# Side-chain replacements in a minibinder against a DUF6998 protein

The target is a bacterial DUF6998 domain-containing protein.

Target sequence: MSITIPEAVKQMLAIVELLCKTYPKKRFTLDGRLVGDIGEVPVEEAYDLTLFEDITKHHDAECSDGRLVQVTATMKKTLTFPADHVPHYYLGVLVGADGTFLEVFNGAGAILQEAVKGRNKAPKSSLHSISVASLRKLQSKVAEQDRIPLRSNKRVQSMRDTYPVDQHA

Starting binder, the first reference: NDSMYEEEDVERILKTMNKNFPAFLEAKTREEAQEIINKVERVYRQYPHRKIKRHARRLLKEMRKIFKERFGQ

The two are predicted to dock like this:
Amino acid sequence: MSITIPEAVKQMLAIVELLCKTYPKKRFTLDGRLVGDIGEVPVEEAYDLTLFEDITKHHDAECSDGRLVQVTATMKKTLTFPADHVPHYYLGVLVGADGTFLEVFNGAGAILQEAVKGRNKAPKSSLHSISVASLRKLQSKVAEQDRIPLRSNKRVQSMRDTYPVDQHA
Amino acid sequence: NDSMYEEEDVERILKTMNKNFPAFLEAKTREEAQEIINKVERVYRQYPHRKIKRHARRLLKEMRKIFKERFGQ
Repeated sequence: MSITIPEAVKQMLAIVELLCKTYPKKRFTLDGRLVGDIGEVPVEEAYDLTLFEDITKHHDAECSDGRLVQVTATMKKTLTFPADHVPHYYLGVLVGADGTFLEVFNGAGAILQEAVKGRNKAPKSSLHSISVASLRKLQSKVAEQDRIPLRSNKRVQSMRDTYPVDQHA
Repeated sequence: NDSMYEEEDVERILKTMNKNFPAFLEAKTREEAQEIINKVERVYRQYPHRKIKRHARRLLKEMRKIFKERFGQ
């Protein structure tokens, strides 16, 4: 018996919706490691990346050209990376309610480090958080030829407004 | 700065880069050979680490020489 990522996302969101209706003072969301793992599967399938098997690495995957890549997924408006160790290369994706994903950032970790450099000191948090919108803007600093390529010359659709970005917010 | 890189990561990058040379020699078409050159070029551009850049530069020099001999450019 098997399940696809899009089918699994739909079922989990249906359960989350029921929880929110049953317990209206709470706002249940899909996030954390489960969403991360859900994002990594289709990323490995679509990109020239191979996931590492053990959890002791600073990075989640390796490109066939040898680049070490942190892969991070969200169903929300922000992505994270370690505050004490900037990844060599970062691939951030947004997972939609239909279980598809969109590329948000595909670039060197140094770009992320520079973007957070002027922030007020984070508390003893282990993670920097950066918005999908900010990452999308930073993507323009990455030359197309330097990005992690797709396996079959498929292009991951560039981020479109698949998350609730409210211009009037 | 070389100190920003764990020794294990540097070794892994070098090992993967080394696999590209035999793959390049076995490439059957100009396009296949060029893509392997592109892979090593990406590592050269992306990693400021002295050992990685030196190794990538050595591979690229030899690959470009052979590429020109095999494909005329």

All structures and binding effects described here, however plausible, are computed and have not been measured.

## 1. Met4→Arg, Asp9→Arg, Arg12→Val

The binder's Met4 grazes the target's His88, Asp9 rests against Leu68 and His88, and Arg12 lies across Phe52 and Leu68. When these replacements enter the binder, predicted affinity falls, and the reference stays. The mutant cannot be placed reliably on the target, so its contacts are unknown. Valine may be too short to cover the hydrophobic pair that arginine reaches.

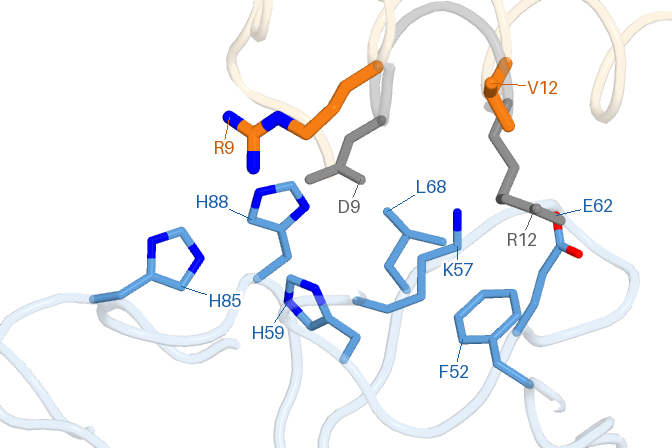
Asp9→Arg and Arg12→Val overlaid on the reference pose near Phe52, Leu68 and His88, with old side chains gray, new ones orange and target residues blue. These views use one predicted model apiece and draw its polar contacts as dashes; only those that persist from model to model count as bonds in the text.

## 2. Lys39→Leu, Val43→Phe

In the binder's second helix, Lys39 hydrogen-bonds to the target's Ser64, and both it and Val43 touch Asp65. The mutant is predicted to stick less well than the reference and is set aside. No dependable pose emerges. Leucine cannot supply the side-chain hydrogen bond, and phenylalanine may crowd this polar loop.

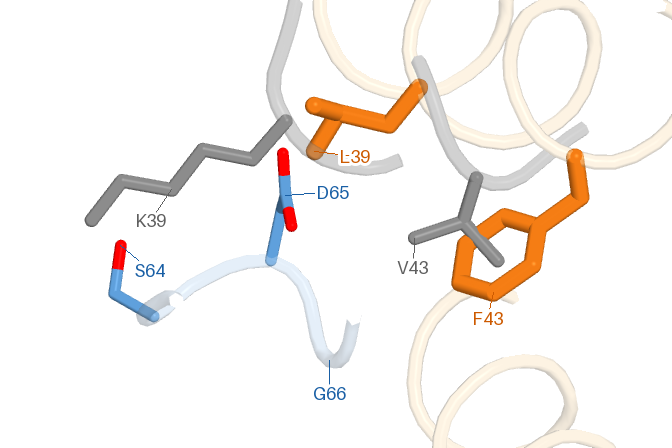
Lys39→Leu and Val43→Phe beside target Ser64, Asp65 and Gly66.

## 3. Arg42→Asp, Arg45→Lys, Tyr47→Asn

Binder Arg42 forms a salt bridge with the target's Asp65 while lying against the like-charged Arg67. Arg45 pairs with Asp146, and Tyr47 contacts Arg67 and His88 and hydrogen-bonds to the Leu68 backbone. Predicted binding after these replacements is weaker, so the reference stands. The mutant's position is uncertain, but aspartate would probably repel Asp65, and asparagine lacks tyrosine's reach.

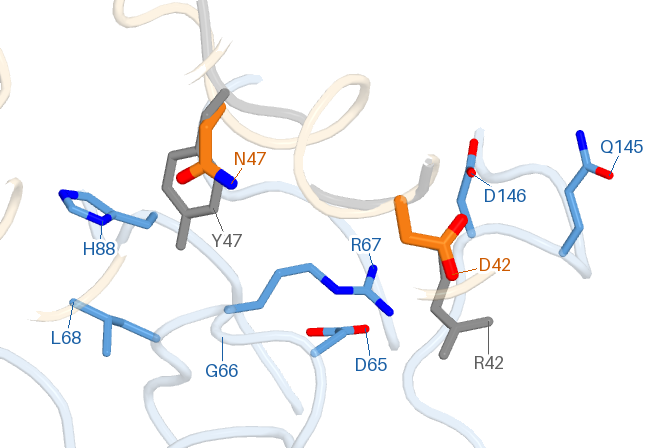
Tyr47→Asn and Arg42→Asp overlaid on the reference pose near target Asp65, Arg67, Leu68 and His88.

## 4. Thr16→Asp, Arg42→Gly

Thr16, in the binder's first helix, hydrogen-bonds to the target's Glu62 and touches Gly66, while Arg42 pairs with Asp65. Once both replacements are made, the binder is expected to hold the target more loosely, and neither is kept. The model settles on no convincing arrangement. Adding a carboxylate near Glu62 and removing a positive charge near Asp65 could each disfavor this acidic patch.

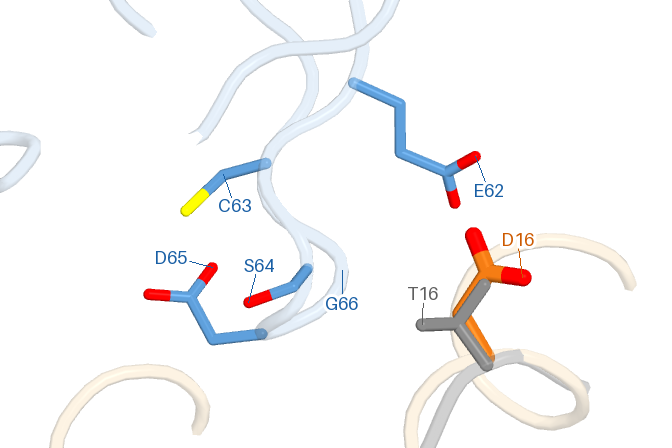
Thr16→Asp overlaid on the reference pose near target Glu62, Asp65 and Gly66.

## 5. Tyr5→Glu, Arg12→His, Arg45→Tyr

The binder's Tyr5 leans on the target's His88, Arg12 covers Phe52 and Leu68, and Arg45 pairs with Asp146. With these replacements, computed affinity drops, leaving the reference unchanged. The new contacts are unresolved. Histidine, like valine, is shorter than arginine, though losing the ring at position 5 or the charge at 45 could matter as much.

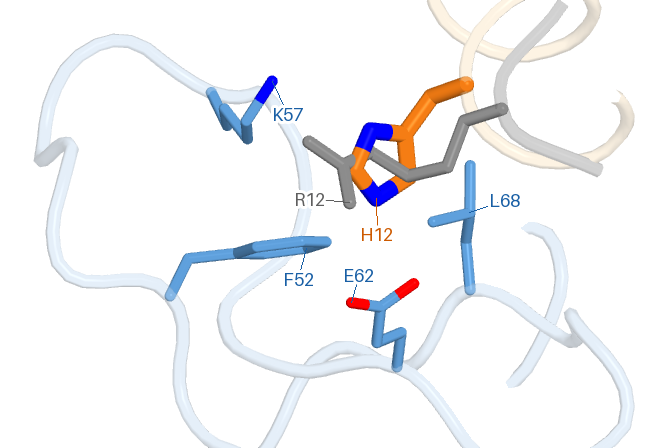
Arg12→His near target Phe52, Lys57, Glu62 and Leu68.

## 6. Tyr5→Arg, Glu6→Lys

In the binder's opening loop, Tyr5 meets the target's His88 and Glu6 only brushes His58. The binder bearing both replacements is predicted to stick less well than the reference and goes no further. Its placement is unreliable. Removal of the aromatic ring, shared with the previous mutant, is one possible cause, and the added positive charge is another.

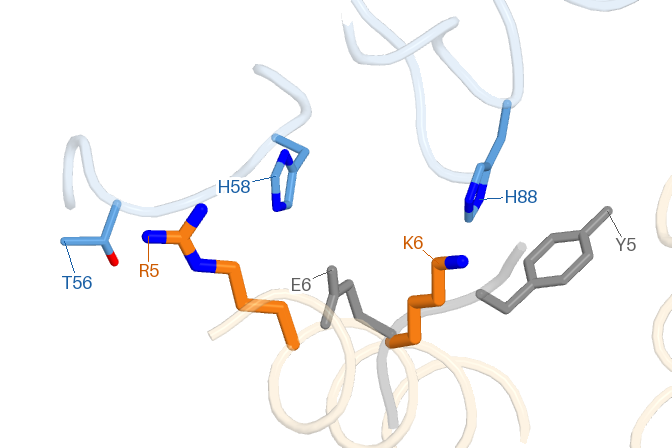
Tyr5→Arg and Glu6→Lys overlaid on the reference pose near target Thr56, His58 and His88.

## 7. Glu8→Lys, Arg45→Thr

Binder Glu8 has no lasting target contact, whereas Arg45 forms its salt bridge with the target's Asp146. Modelled binding after these replacements is weaker, and the reference is retained. Although no trustworthy pose is available, short, neutral threonine cannot reproduce the ion pair. The charge reversal at position 8 may also contribute.

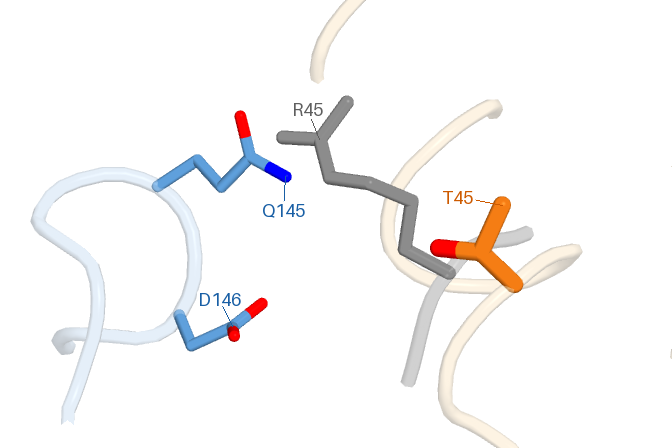
Arg45→Thr near target Gln145 and Asp146.

## 8. Glu8→Leu, Asp9→Thr

Of these neighbors in the binder's first helix, only Asp9 steadily touches the target, at Leu68 and His88. Once both are replaced, the binder is predicted to bind more loosely, so the mutant is dropped. Its binding mode is undetermined. Two negative charges disappear, but the known contacts do not explain the result.

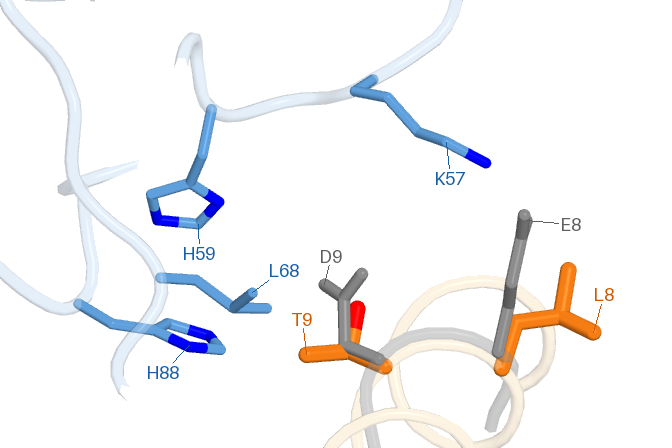
Asp9→Thr and Glu8→Leu overlaid on the reference pose near target Lys57, Leu68 and His88.

## 9. Glu8→Arg, Arg12→Gly, Val43→Ala

The binder's Glu8 lacks a steady partner, Arg12 contacts the target's Phe52 and Leu68, and Val43 touches Asp65. When the three replacements go in, expected affinity declines, and the reference remains. The complex is poorly defined. Glycine and alanine both remove contact surface, and glycine may also loosen the first helix.

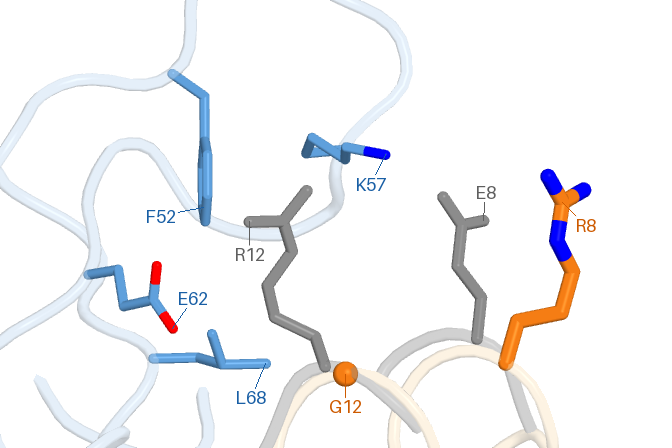
Arg12→Gly and Glu8→Arg overlaid on the reference pose near target Phe52, Lys57, Glu62 and Leu68.

## 10. Asp9→Glu, Lys39→Ile, Arg42→Lys

Binder Asp9 sits against the target's Leu68 and His88, Lys39 hydrogen-bonds to Ser64, and Arg42 pairs with Asp65. This mutant is predicted to adhere less well than the reference and is discarded. No reliable pose shows its contacts. Two replacements preserve charge, which casts suspicion on isoleucine, as unable as leucine to bond with Ser64. Exact side-chain shape may still matter at positions 9 and 42.

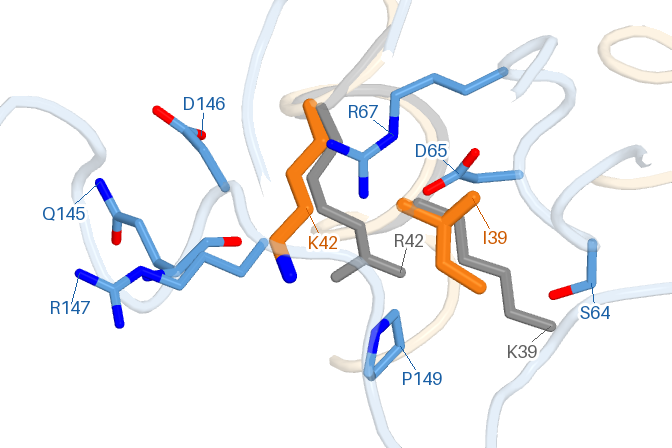
Arg42→Lys and Lys39→Ile overlaid on the reference pose near target Ser64, Asp65 and Arg67.

## 11. Tyr5→Leu, Arg45→Ala

The binder's Tyr5 contacts the target's His88, and Arg45 reaches Asp146. Predicted binding after the two replacements is weaker, and the reference holds. The mutant has no well-defined position on the target. Leucine is hydrophobic but offers the histidine no flat ring, while alanine gives up the salt bridge; either loss might suffice.

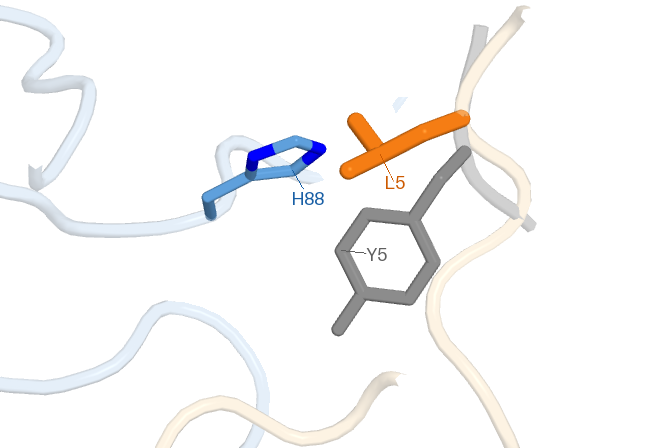
Tyr5→Leu overlaid on the reference pose beside target His88.

## 12. Glu8→Ser, Tyr47→Phe

Binder Glu8 makes no steady contact, while Tyr47 lies against the target's Arg67 and His88 and hydrogen-bonds to the Leu68 backbone. With both replacements in place, the modelled binder holds the target more loosely, and neither is adopted. Its pose is doubtful. Phenylalanine keeps the ring but lacks the hydroxyl, suggesting that the hydrogen bond matters. However, every mutant lacking Glu8 has also fared worse.

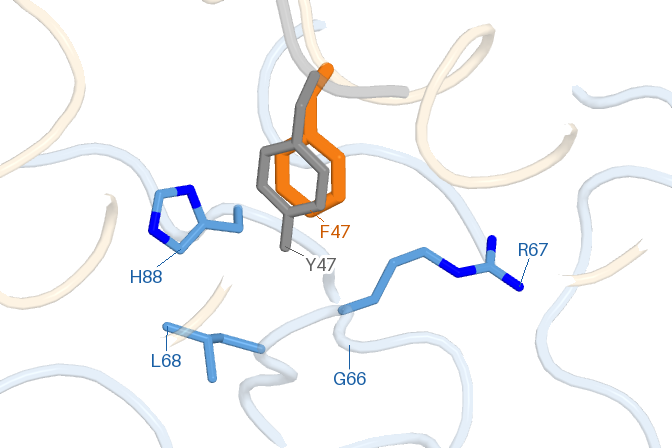
Tyr47→Phe near target Arg67, Leu68 and His88.

## 13. Glu6→Pro, Gln46→Gly

The binder's Glu6 skims the target's His58, and Gln46, ending the second helix, rests on Arg67. When these replacements enter the binder, predicted affinity rises greatly, and the mutant becomes the reference.

Pro6 nestles against the target's His58 and His85, while Gly46 lightly touches His88, Tyr89, Ala108 and Ala110. Binder Met4 gains contacts with the target's Asp84 and His85 and a backbone-to-backbone hydrogen bond with Val86. Meanwhile, binder Tyr5 and Asp9 leave His88, and Asp9 also leaves Leu68. Proline may stiffen the opening loop, and glycine may let the helix end approach more closely, but their contributions cannot be separated.

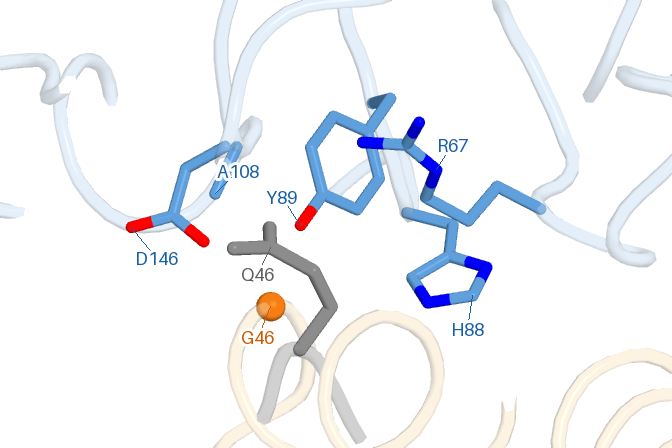
Gln46→Gly near target Arg67, His88, Tyr89 and Ala108.

## 14. Met4→Asp, Pro22→Ala, Tyr44→Asp

Binder Met4 now lies along the target's Asp84, His85 and Val86; Pro22 and Tyr44 have no steady partners. The binder bearing these replacements is predicted to stick better than the reference and takes its place.

The pose shifts, with Asp4 only grazing the target's His88, and Ala22 and Asp44 still making no lasting contact. Binder Tyr5 moves from Val86 back to His88, and Pro6 leaves His85. Asp9 trades a hydrogen bond with the target's His58 for renewed contact with Leu68 and His88. Alanine may regularize the first helix, since proline lacks a backbone hydrogen-bond donor, but the contacts do not clearly explain the gain.

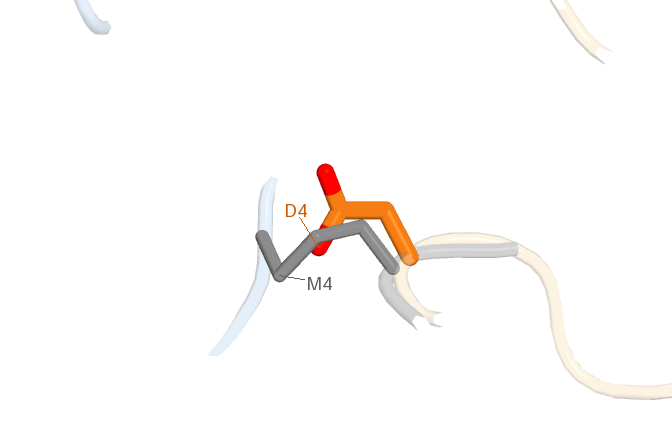
Met4→Asp with the old binder overlaid on the new pose, and no target residue near enough to be drawn.

## 15. Asp4→Arg, His55→Asn

The binder's Asp4 makes only glancing contact with the target's His88, and His55, in the third helix, has no steady partner. Predicted binding after these replacements is stronger, and both are carried forward.

Arg4 lies against the target's Val86, hydrogen-bonds to the backbone of Val86 and Pro87, and bonds to His88 through its own backbone. Asn55 gains no steady contact. Binder Glu8 forms a salt bridge with the target's Lys57, although Arg12 also comes near that like charge and Pro6 leaves His58. Arginine's length and hydrogen-bond donors probably suit the loop's carbonyls, but its effect is not isolated. It also appears in the first mutant, whose weaker predicted binding may therefore reflect the accompanying replacements or the different background.

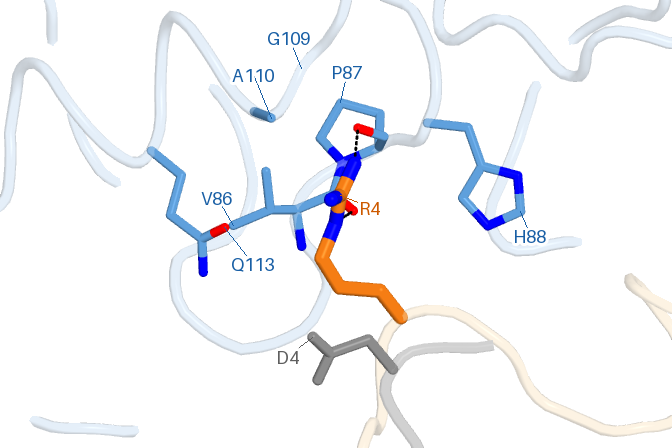
Asp4→Arg near target Val86, Pro87, His88 and Gln113.

## What the predictions favor

The best design overall carries Arg4, Pro6, Ala22, Asp44, Gly46 and Asn55. It has a confidently modelled interface and is predicted to bind far better than the starting binder.

Final sequence: NDSRYPEEDVERILKTMNKNFAAFLEAKTREEAQEIINKVERVDRGYPHRKIKRNARRLLKEMRKIFKERFGQ

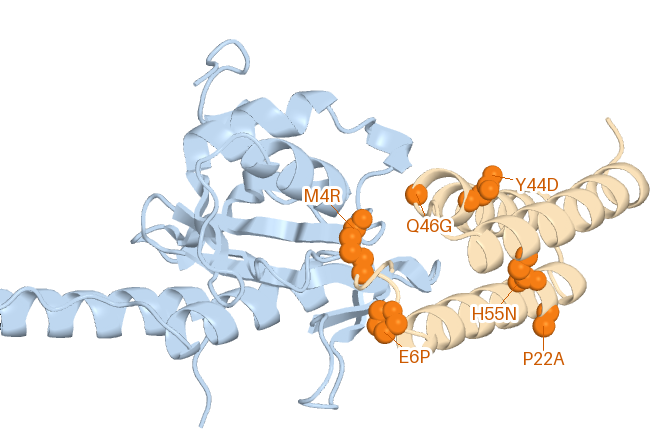
The final complex, with the target pale blue, the binder pale orange and side chains that differ from the start as orange spheres.

Every mutant combines replacements, so individual preferences remain inferences. The predictions favor covering the target's Leu68 with binder Asp9, Arg12 and Ile13, with the long Arg12 also reaching Phe52 and pairing with Glu62. Around the target's Val86 to Tyr89, they favor arginine at binder position 4 and tyrosines at 5 and 47, the latter supplying both a ring and a hydroxyl.

Complementary polar groups complete the modelled interface: binder Glu8 with target Lys57, Asn20 and Lys39 with Ser64, Arg42 with Asp65, and Arg45 with Asp146. The compact Thr16 and Val43 fit against the target's Gly66 and Asp65. Pro6 and Gly46 together bring the largest predicted gain, perhaps through backbone shape, since neither keeps a steady contact in the final complex.

The predictions disfavor mutants that shorten Arg12, remove either interface tyrosine, make position 39 hydrophobic, or place acids opposite the target's Glu62 and Asp65. Even mutants with lysine in place of Arg42 or Arg45 fare worse, so preserving charge alone may not be enough.